# Mutating a nanobody against an SCP2 domain-containing protein

The target is an SCP2 domain-containing protein from a Deltaproteobacteria bacterium.

Target sequence: MKFNNAKEVFERMPESFDSEAAEGVNVVYQFNINDATPADYTVKIKDGALEVSAGVHENPTLNLSMSEENWLKLVEGKLNPAMAFMSGKIKAKGDLFVAQKFGTYFKLS

Starting nanobody, numbered sequentially along the chain: QVQLQESGGGLVQAGGSLRLSCAVSGITFREVAMYWYRQAPGKQRELVAIILGEKMIDYADSAKGRFTISRDNTKNTVYLQMDNLKPEDTAVYYCNARDWDGDYWGQGTQVTVSS

Structure prediction before any mutation:
Amino acid sequence: MKFNNAKEVFERMPESFDSEAAEGVNVVYQFNINDATPADYTVKIKDGALEVSAGVHENPTLNLSMSEENWLKLVEGKLNPAMAFMSGKIKAKGDLFVAQKFGTYFKLS
Amino acid sequence: QVQLQESGGGLVQAGGSLRLSCAVSGITFREVAMYWYRQAPGKQRELVAIILGEKMIDYADSAKGRFTISRDNTKNTVYLQMDNLKPEDTAVYYCNARDWDGDYWGQGTQVTVSS
């Protein structure tokens, strides 16, 4: 799936969200897409429910930071996460096991 | 204070195996990406293997099929299993941890592969 900008990706997350895969999950992902407008998005997943909003959460489970270009590449499957983290294209603060699970809450279609 | 301590190096004949360990303390282990690097005499330090979280693993081409990186979060330890060793694998092997705030290195362990 192709996206035009970071905002579109966050707005369309509910379309592919897998509530069954997220059963029993309680996490808050804080995204900073450092060259986008808006730059900050909070993605909350609680017990199979998804909430996506612009803004900054006070106590996220994990902070992720990247450029809009790299965010789009990542969601389009064009960016290897392990190599991106090594090269500094993706920065993360918090539990990295939580980071690697993010994609598992969304259906491939 | 963050500390990384490598062990498991030594002298081994070509075709043999070694298992390197890196014990990590002074930092929350689940919050760091773990790497193995090596440096042969007169060469630049080069990446060998990466583990991010539990399942995001990658290897340098020279290591693929022969080396396996893993981690044990109950022991705060990362491992490098090295099989079918070759003389060109002779190097000091370093573990490296990275998080948001920093880049931390061990002191290294010597691996010597004789023909």

All structures and effects on binding described here are computed, and none has been tested by experiment.

## Round 1: G53A and D58Y

Both mutations lie in the binder's CDR2. G53 only grazes target L96, F97 and Q100, while D58 hydrogen-bonds to target N80. The predicted result for binding is a large gain over the starting design, and the variant becomes the current lead.

A53 rests against target F97 and Q100, and Y58 trades the hydrogen bond for contact with target M83. Binder L52 and K55 add contacts, although R98 loses a hydrogen bond and W100 loses a contact. A methyl group and an aromatic ring probably cover this largely nonpolar surface better, but their shares cannot be separated.

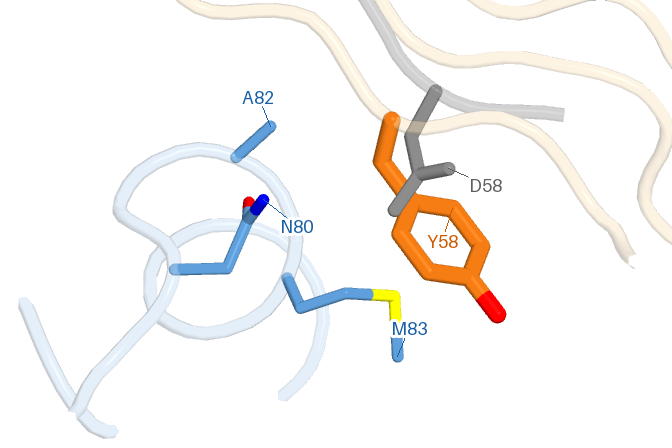
D58Y beside target N80, A82 and M83, with the old side chain in gray, the new one in orange and target residues in blue. Each close-up shows one of several predicted models, with close polar atoms joined by dashes; some don't hold up in repeat predictions, and the text doesn't count them.

## Round 2: A33L and W100L

Binder A33, in CDR1, touches target F85, and W100, in CDR3, lies on the target strand at K91, A92 and K93. The variant is predicted to bind far less avidly than the current lead, which stays.

The model finds no reliable placement for it, so there are no new contacts to explain the loss or assign it to either leucine.

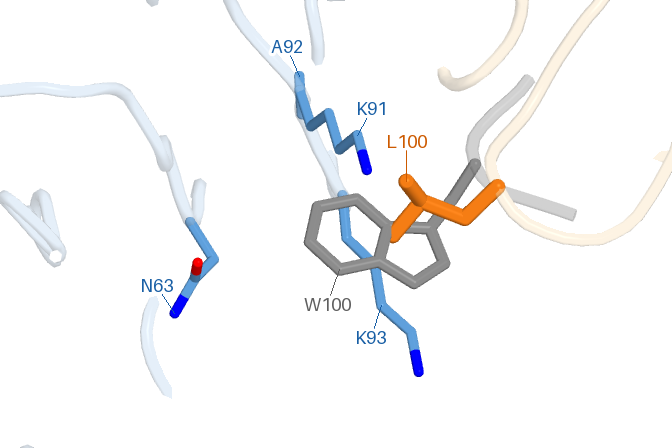
W100L near target N63, K91, A92 and K93.

## Round 3: E31L and E54R

Binder E31, in CDR1, touches target G94. E54, in CDR2, meets target F97 and hydrogen-bonds through its backbone to target Q100. The prediction is a large regression from the current lead.

No convincing complex emerges. Removing two negative charges and adding a positive one may be unfavorable beside a target surface that carries several lysines.

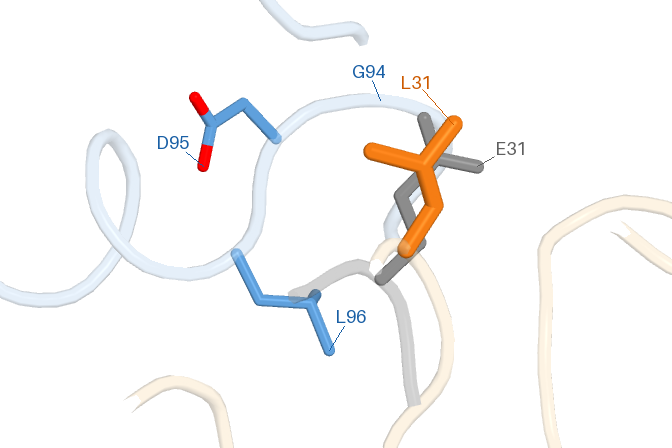
E31L near target G94, D95 and L96.

## Round 4: E31V and I57V

Valine replaces binder E31, next to target G94, and CDR2 residue I57, which brushes target N80 and A82. In predicted binding, the result is a loss relative to the current lead.

Both valines keep their predecessors' contacts, but binder L52 loses target L96. That small rearrangement, or the missing charge at position 31, could account for the decline.

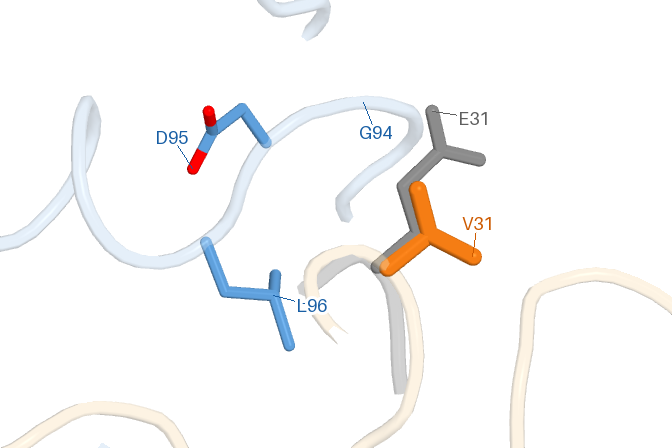
E31V near target G94, D95 and L96.

## Round 5: R30P and A33R

Binder R30, in CDR1, forms a salt bridge with target D95, lies against target F97 and shares a backbone hydrogen bond with target L96. Binder A33 touches target F85. The variant is expected to bind much more weakly than the current lead.

Its position on the target is unresolved. Proline has neither a charge nor a backbone NH, and R33 would bring a charge up to a phenyl ring, so either could be responsible.

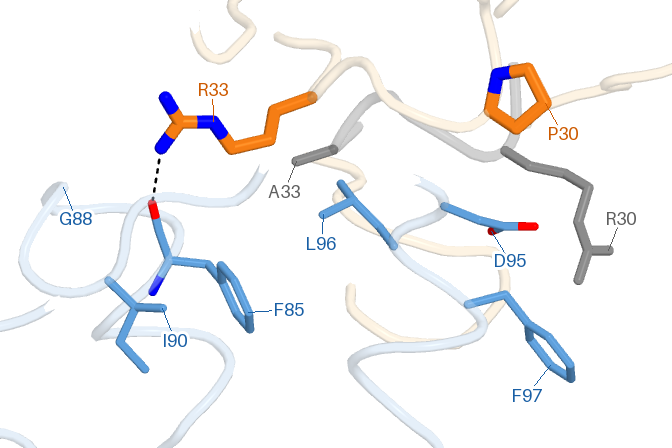
R30P and A33R with target F85, D95, L96 and F97.

## Round 6: I57H and R98L

Both binder residues make only glancing contact: I57 with target N80 and A82, and R98, in CDR3, with target F85 and M86. The computed outcome is a steep regression from the current lead.

The variant has no dependable binding geometry. Such light contacts do not explain this, though either residue might help shape its own loop.

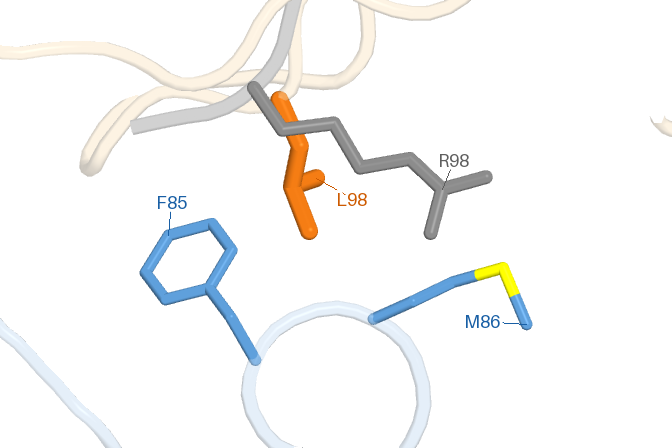
R98L near target F85 and M86, with the variant superimposed on the earlier design's pose.

## Round 7: R30Y and E31F

Aromatic residues replace binder R30, which engages target D95, L96 and F97, and binder E31, beside target G94. The predicted effect on binding is a large loss relative to the current lead.

The model cannot settle on a complex. Tyrosine cannot reproduce the salt bridge, and two rings may be poorly suited to the target's small, polar G94–D95 loop.

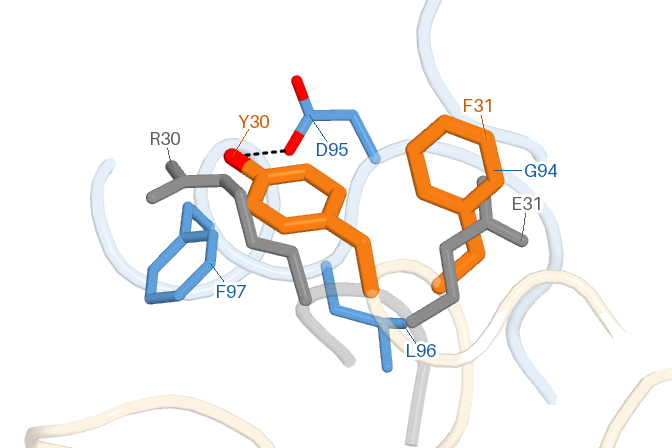
R30Y and E31F with target G94, D95, L96 and F97.

## Round 8: Y35I and W100L

Binder Y35, in CDR1, contacts target M86, while W100 spans target K91, A92 and K93. The variant is predicted to bind more avidly than the current lead, and it takes over that role.

I35 still meets target M86, and L100 retains only target K91. Binder R98 now reaches target M86 as framework residue L47 loses it, and binder I57 gains a backbone hydrogen bond to target N80. Smaller side chains may let the binder seat differently. W100L also appeared in round 2, so its effect evidently depends on the accompanying changes or is outweighed by them.

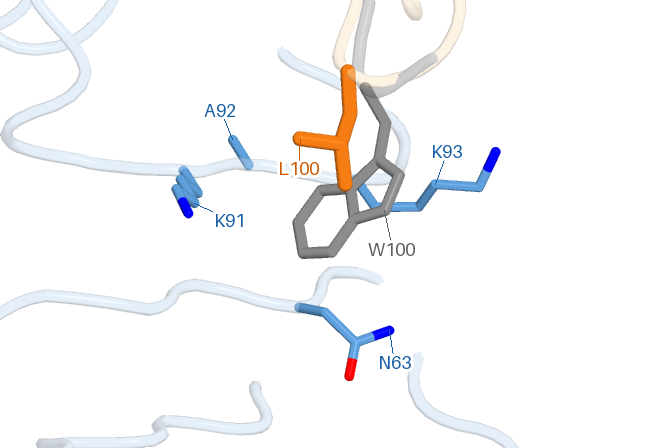
W100L beside target N63, K91, A92 and K93.

## Round 9: A33F and I35F

Binder A33 and I35 face the neighboring target residues F85 and M86, respectively. The prediction is a major step back from the current lead.

F33 touches target F85 and L96, and F35 keeps target M86, but binder R98 loses its packing against that methionine. Two rigid rings so close together probably crowd the site, despite matching its hydrophobic character.

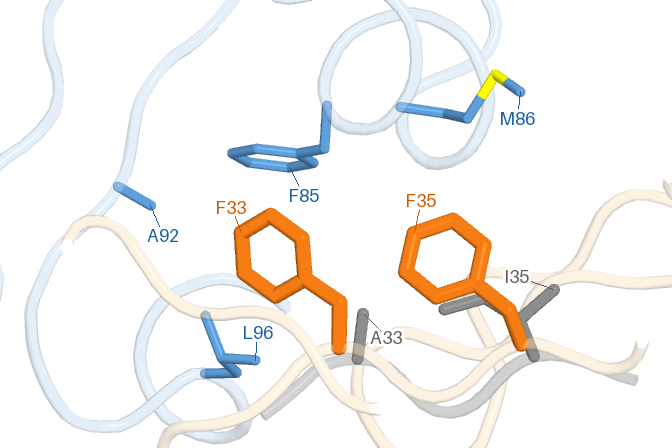
A33F and I35F with target F85, M86, A92 and L96.

## Round 10: A53Y and M56F

In the current lead's CDR2, A53 touches target Q100, and M56 lies against target P81 and Q100. Modeled binding shows a loss relative to that lead.

Y53 spreads over target L96, F97 and Q100, while F56 keeps the methionine's partners. Meanwhile binder R30 loses target F97, and binder L52 loses target L96. The tyrosine seems to take over surface that its neighbors already covered, although F56 may also contribute.

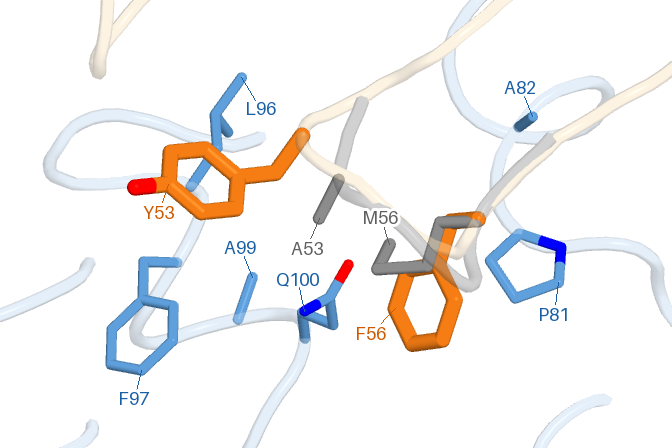
M56F and A53Y with target P81, L96, F97 and Q100.

## Round 11: E31Q and I35Y

Binder E31, beside target G94, becomes its neutral amide, and I35, on target M86, reverts to tyrosine. The variant is expected to bind far less avidly than the current lead.

Both positions keep their partners. Binder L47 regains target M86, while L52 loses target L96. Since glutamine nearly preserves glutamate's shape, the lost charge is one plausible cause, and renewed bulk at position 35 is another.

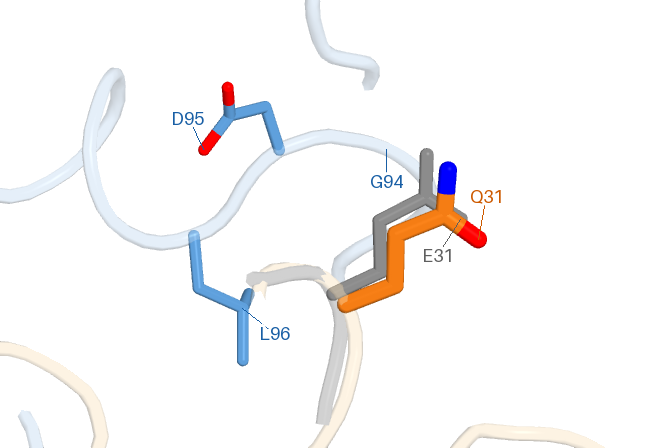
E31Q near target G94, D95 and L96.

## Round 12: R30L and A53Y

Binder R30 engages target D95, L96 and F97, and binder A53 touches target Q100. The computed outcome is a large regression from the current lead.

L30 keeps only the backbone hydrogen bond to target L96, and Y53 again covers target L96, F97 and Q100. Binder I50 gains target M83, but I35 loses target M86 and I57 loses its bond to target N80. The drop exceeds that of round 10, which shared A53Y, suggesting that the arginine and its salt bridge matter.

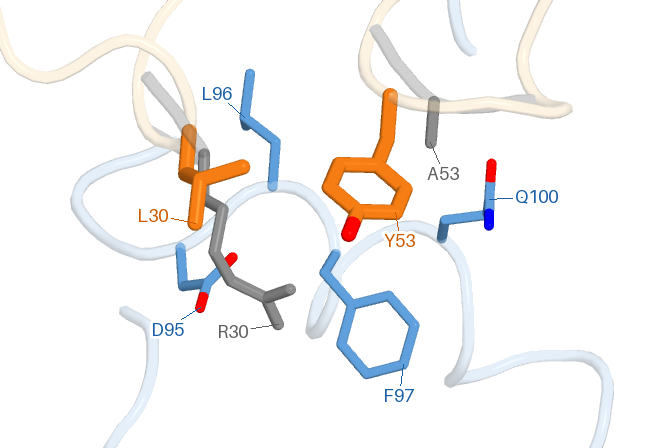
R30L and A53Y with target D95, L96, F97 and Q100.

## Round 13: E54T and D99Q

Binder E54 hydrogen-bonds through its backbone to target Q100, and D99, in CDR3, skims target F85. The predicted result for binding is a large loss relative to the current lead.

No trustworthy complex is obtained. Neither acid had a salt bridge to lose, so the contacts offer little explanation. Longer-range electrostatics or loop shape may be involved.

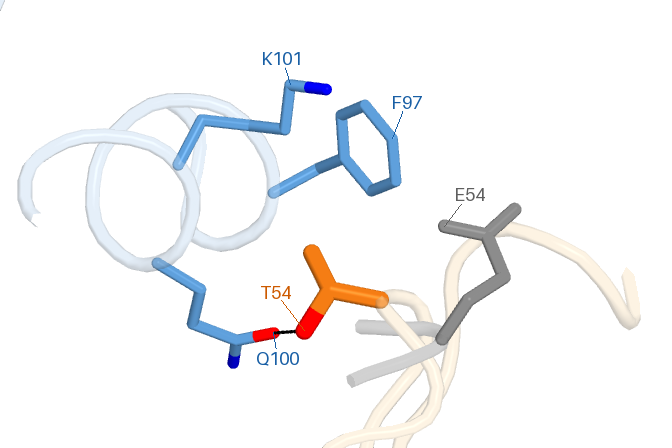
E54T near target F97, Q100 and K101.

## Round 14: A33L and Y58W

Binder A33 touches target F85, and Y58 now lies against target N80 and M83. The variant is expected to bind more avidly than the current lead, and both mutations are carried forward.

L33 reaches target F85 and M86, while W58 presents a broader ring to the same partners as the tyrosine. Binder I50 gains target M83, E54 gains target F97, and M56 adds a backbone hydrogen bond to target Q100. A33L was part of the loss in round 2, when binder position 35 held tyrosine. The smaller I35 may leave room for it, though W58 could also account for the difference.

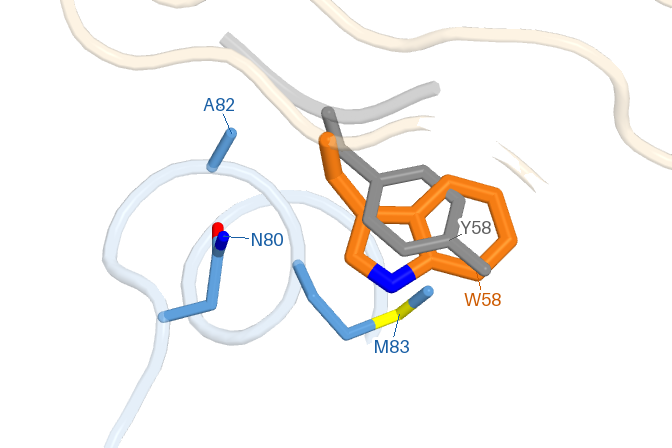
Y58W beside target N80, A82 and M83.

## Round 15: E31V and R98Y

Binder E31 touches target G94, and R98 now both rests on target M86 and hydrogen-bonds to its backbone. The prediction is a sharp regression from the current lead.

V31 merely grazes target F97, and Y98 makes no consistent contact. Binder V32 picks up target L96, but R30 loses both its salt bridge to target D95 and its backbone bond to target L96. The binder appears to have shifted, giving up polar anchors in two loops.

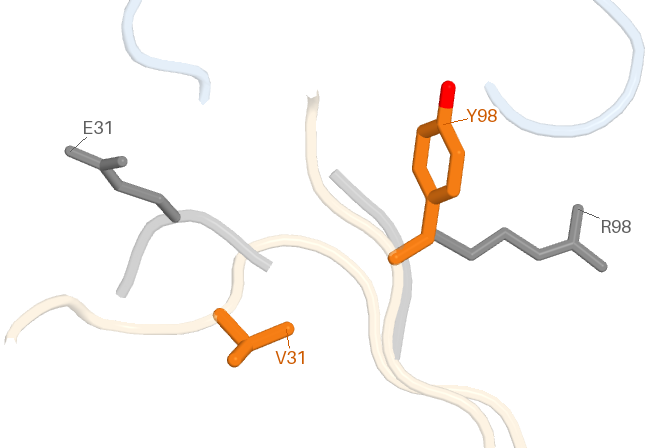
E31V and R98Y, with the old binder superimposed on the new pose and no target residue close enough to draw.

## Round 16: I50R and L100I

Binder I50, in CDR2, sits against target A82, M83 and M86, and L100 now touches target K91 and K93. Modeled binding shows a large loss relative to the current lead.

The variant cannot be placed with confidence. Burying an arginine in this nonpolar patch is the likelier cause, although the different branching of I100 is not tested alone.

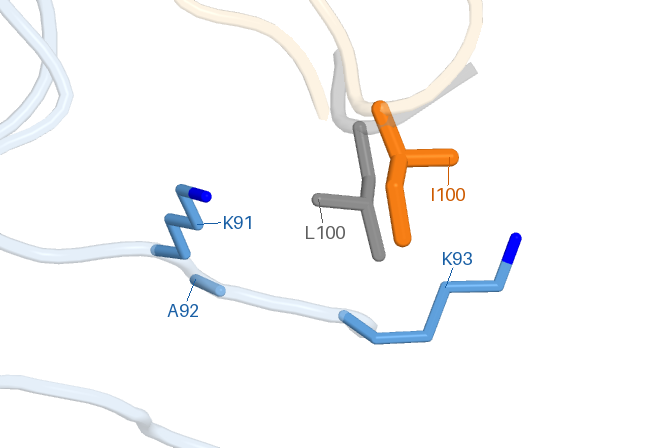
L100I near target K91, A92 and K93, with the variant superimposed on the earlier design's pose.

## The resulting design

The best design is that of round 14, carrying A33L, Y35I, G53A, D58W and W100L. Its interface is modeled with confidence, and it is predicted to bind far better than the starting nanobody.

Final sequence: QVQLQESGGGLVQAGGSLRLSCAVSGITFREVLMIWYRQAPGKQRELVAIILAEKMIWYADSAKGRFTISRDNTKNTVYLQMDNLKPEDTAVYYCNARDLDGDYWGQGTQVTVSS

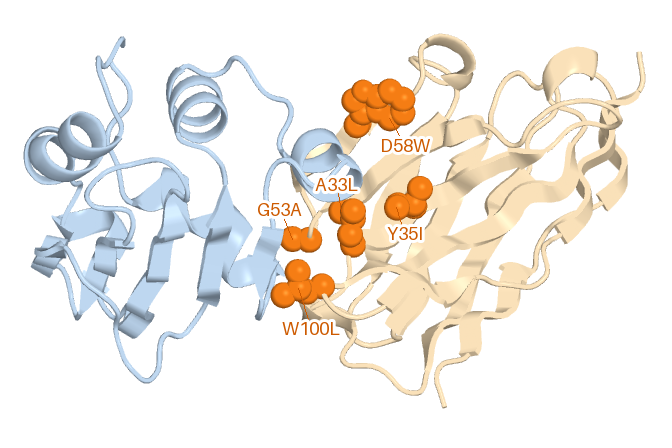
The whole final complex, with the target in pale blue, the binder in pale orange and side chains that differ from the start as orange spheres.

## What the target asks of a binder

The predictions favor closely fitted nonpolar side chains over the target's helical surface. Binder L33, I35, I50 and L52 together cover target A82, M83, F85, M86 and L96. The small A53 fits beside target F97 and Q100, an aromatic ring at binder position 58 suits target N80 and M83, and leucine at position 100 suffices against target K91 and K93.

Around this core, they favor keeping the polar anchors: binder R30 paired with target D95, binder R98 bonded to the backbone of target M86, and the CDR2 backbone bonded to target N80 and Q100. The binder's acidic residues at 31, 54 and 99 also appear worth retaining, since every variant that replaces one fares worse.

The models disfavor aromatic bulk at binder positions 33, 35 and 53, and arginine at 33 or 50, where it faces hydrophobic surface. Because every round changes two residues, these preferences are inferences from pairs, and a side chain's value can depend on its neighbors.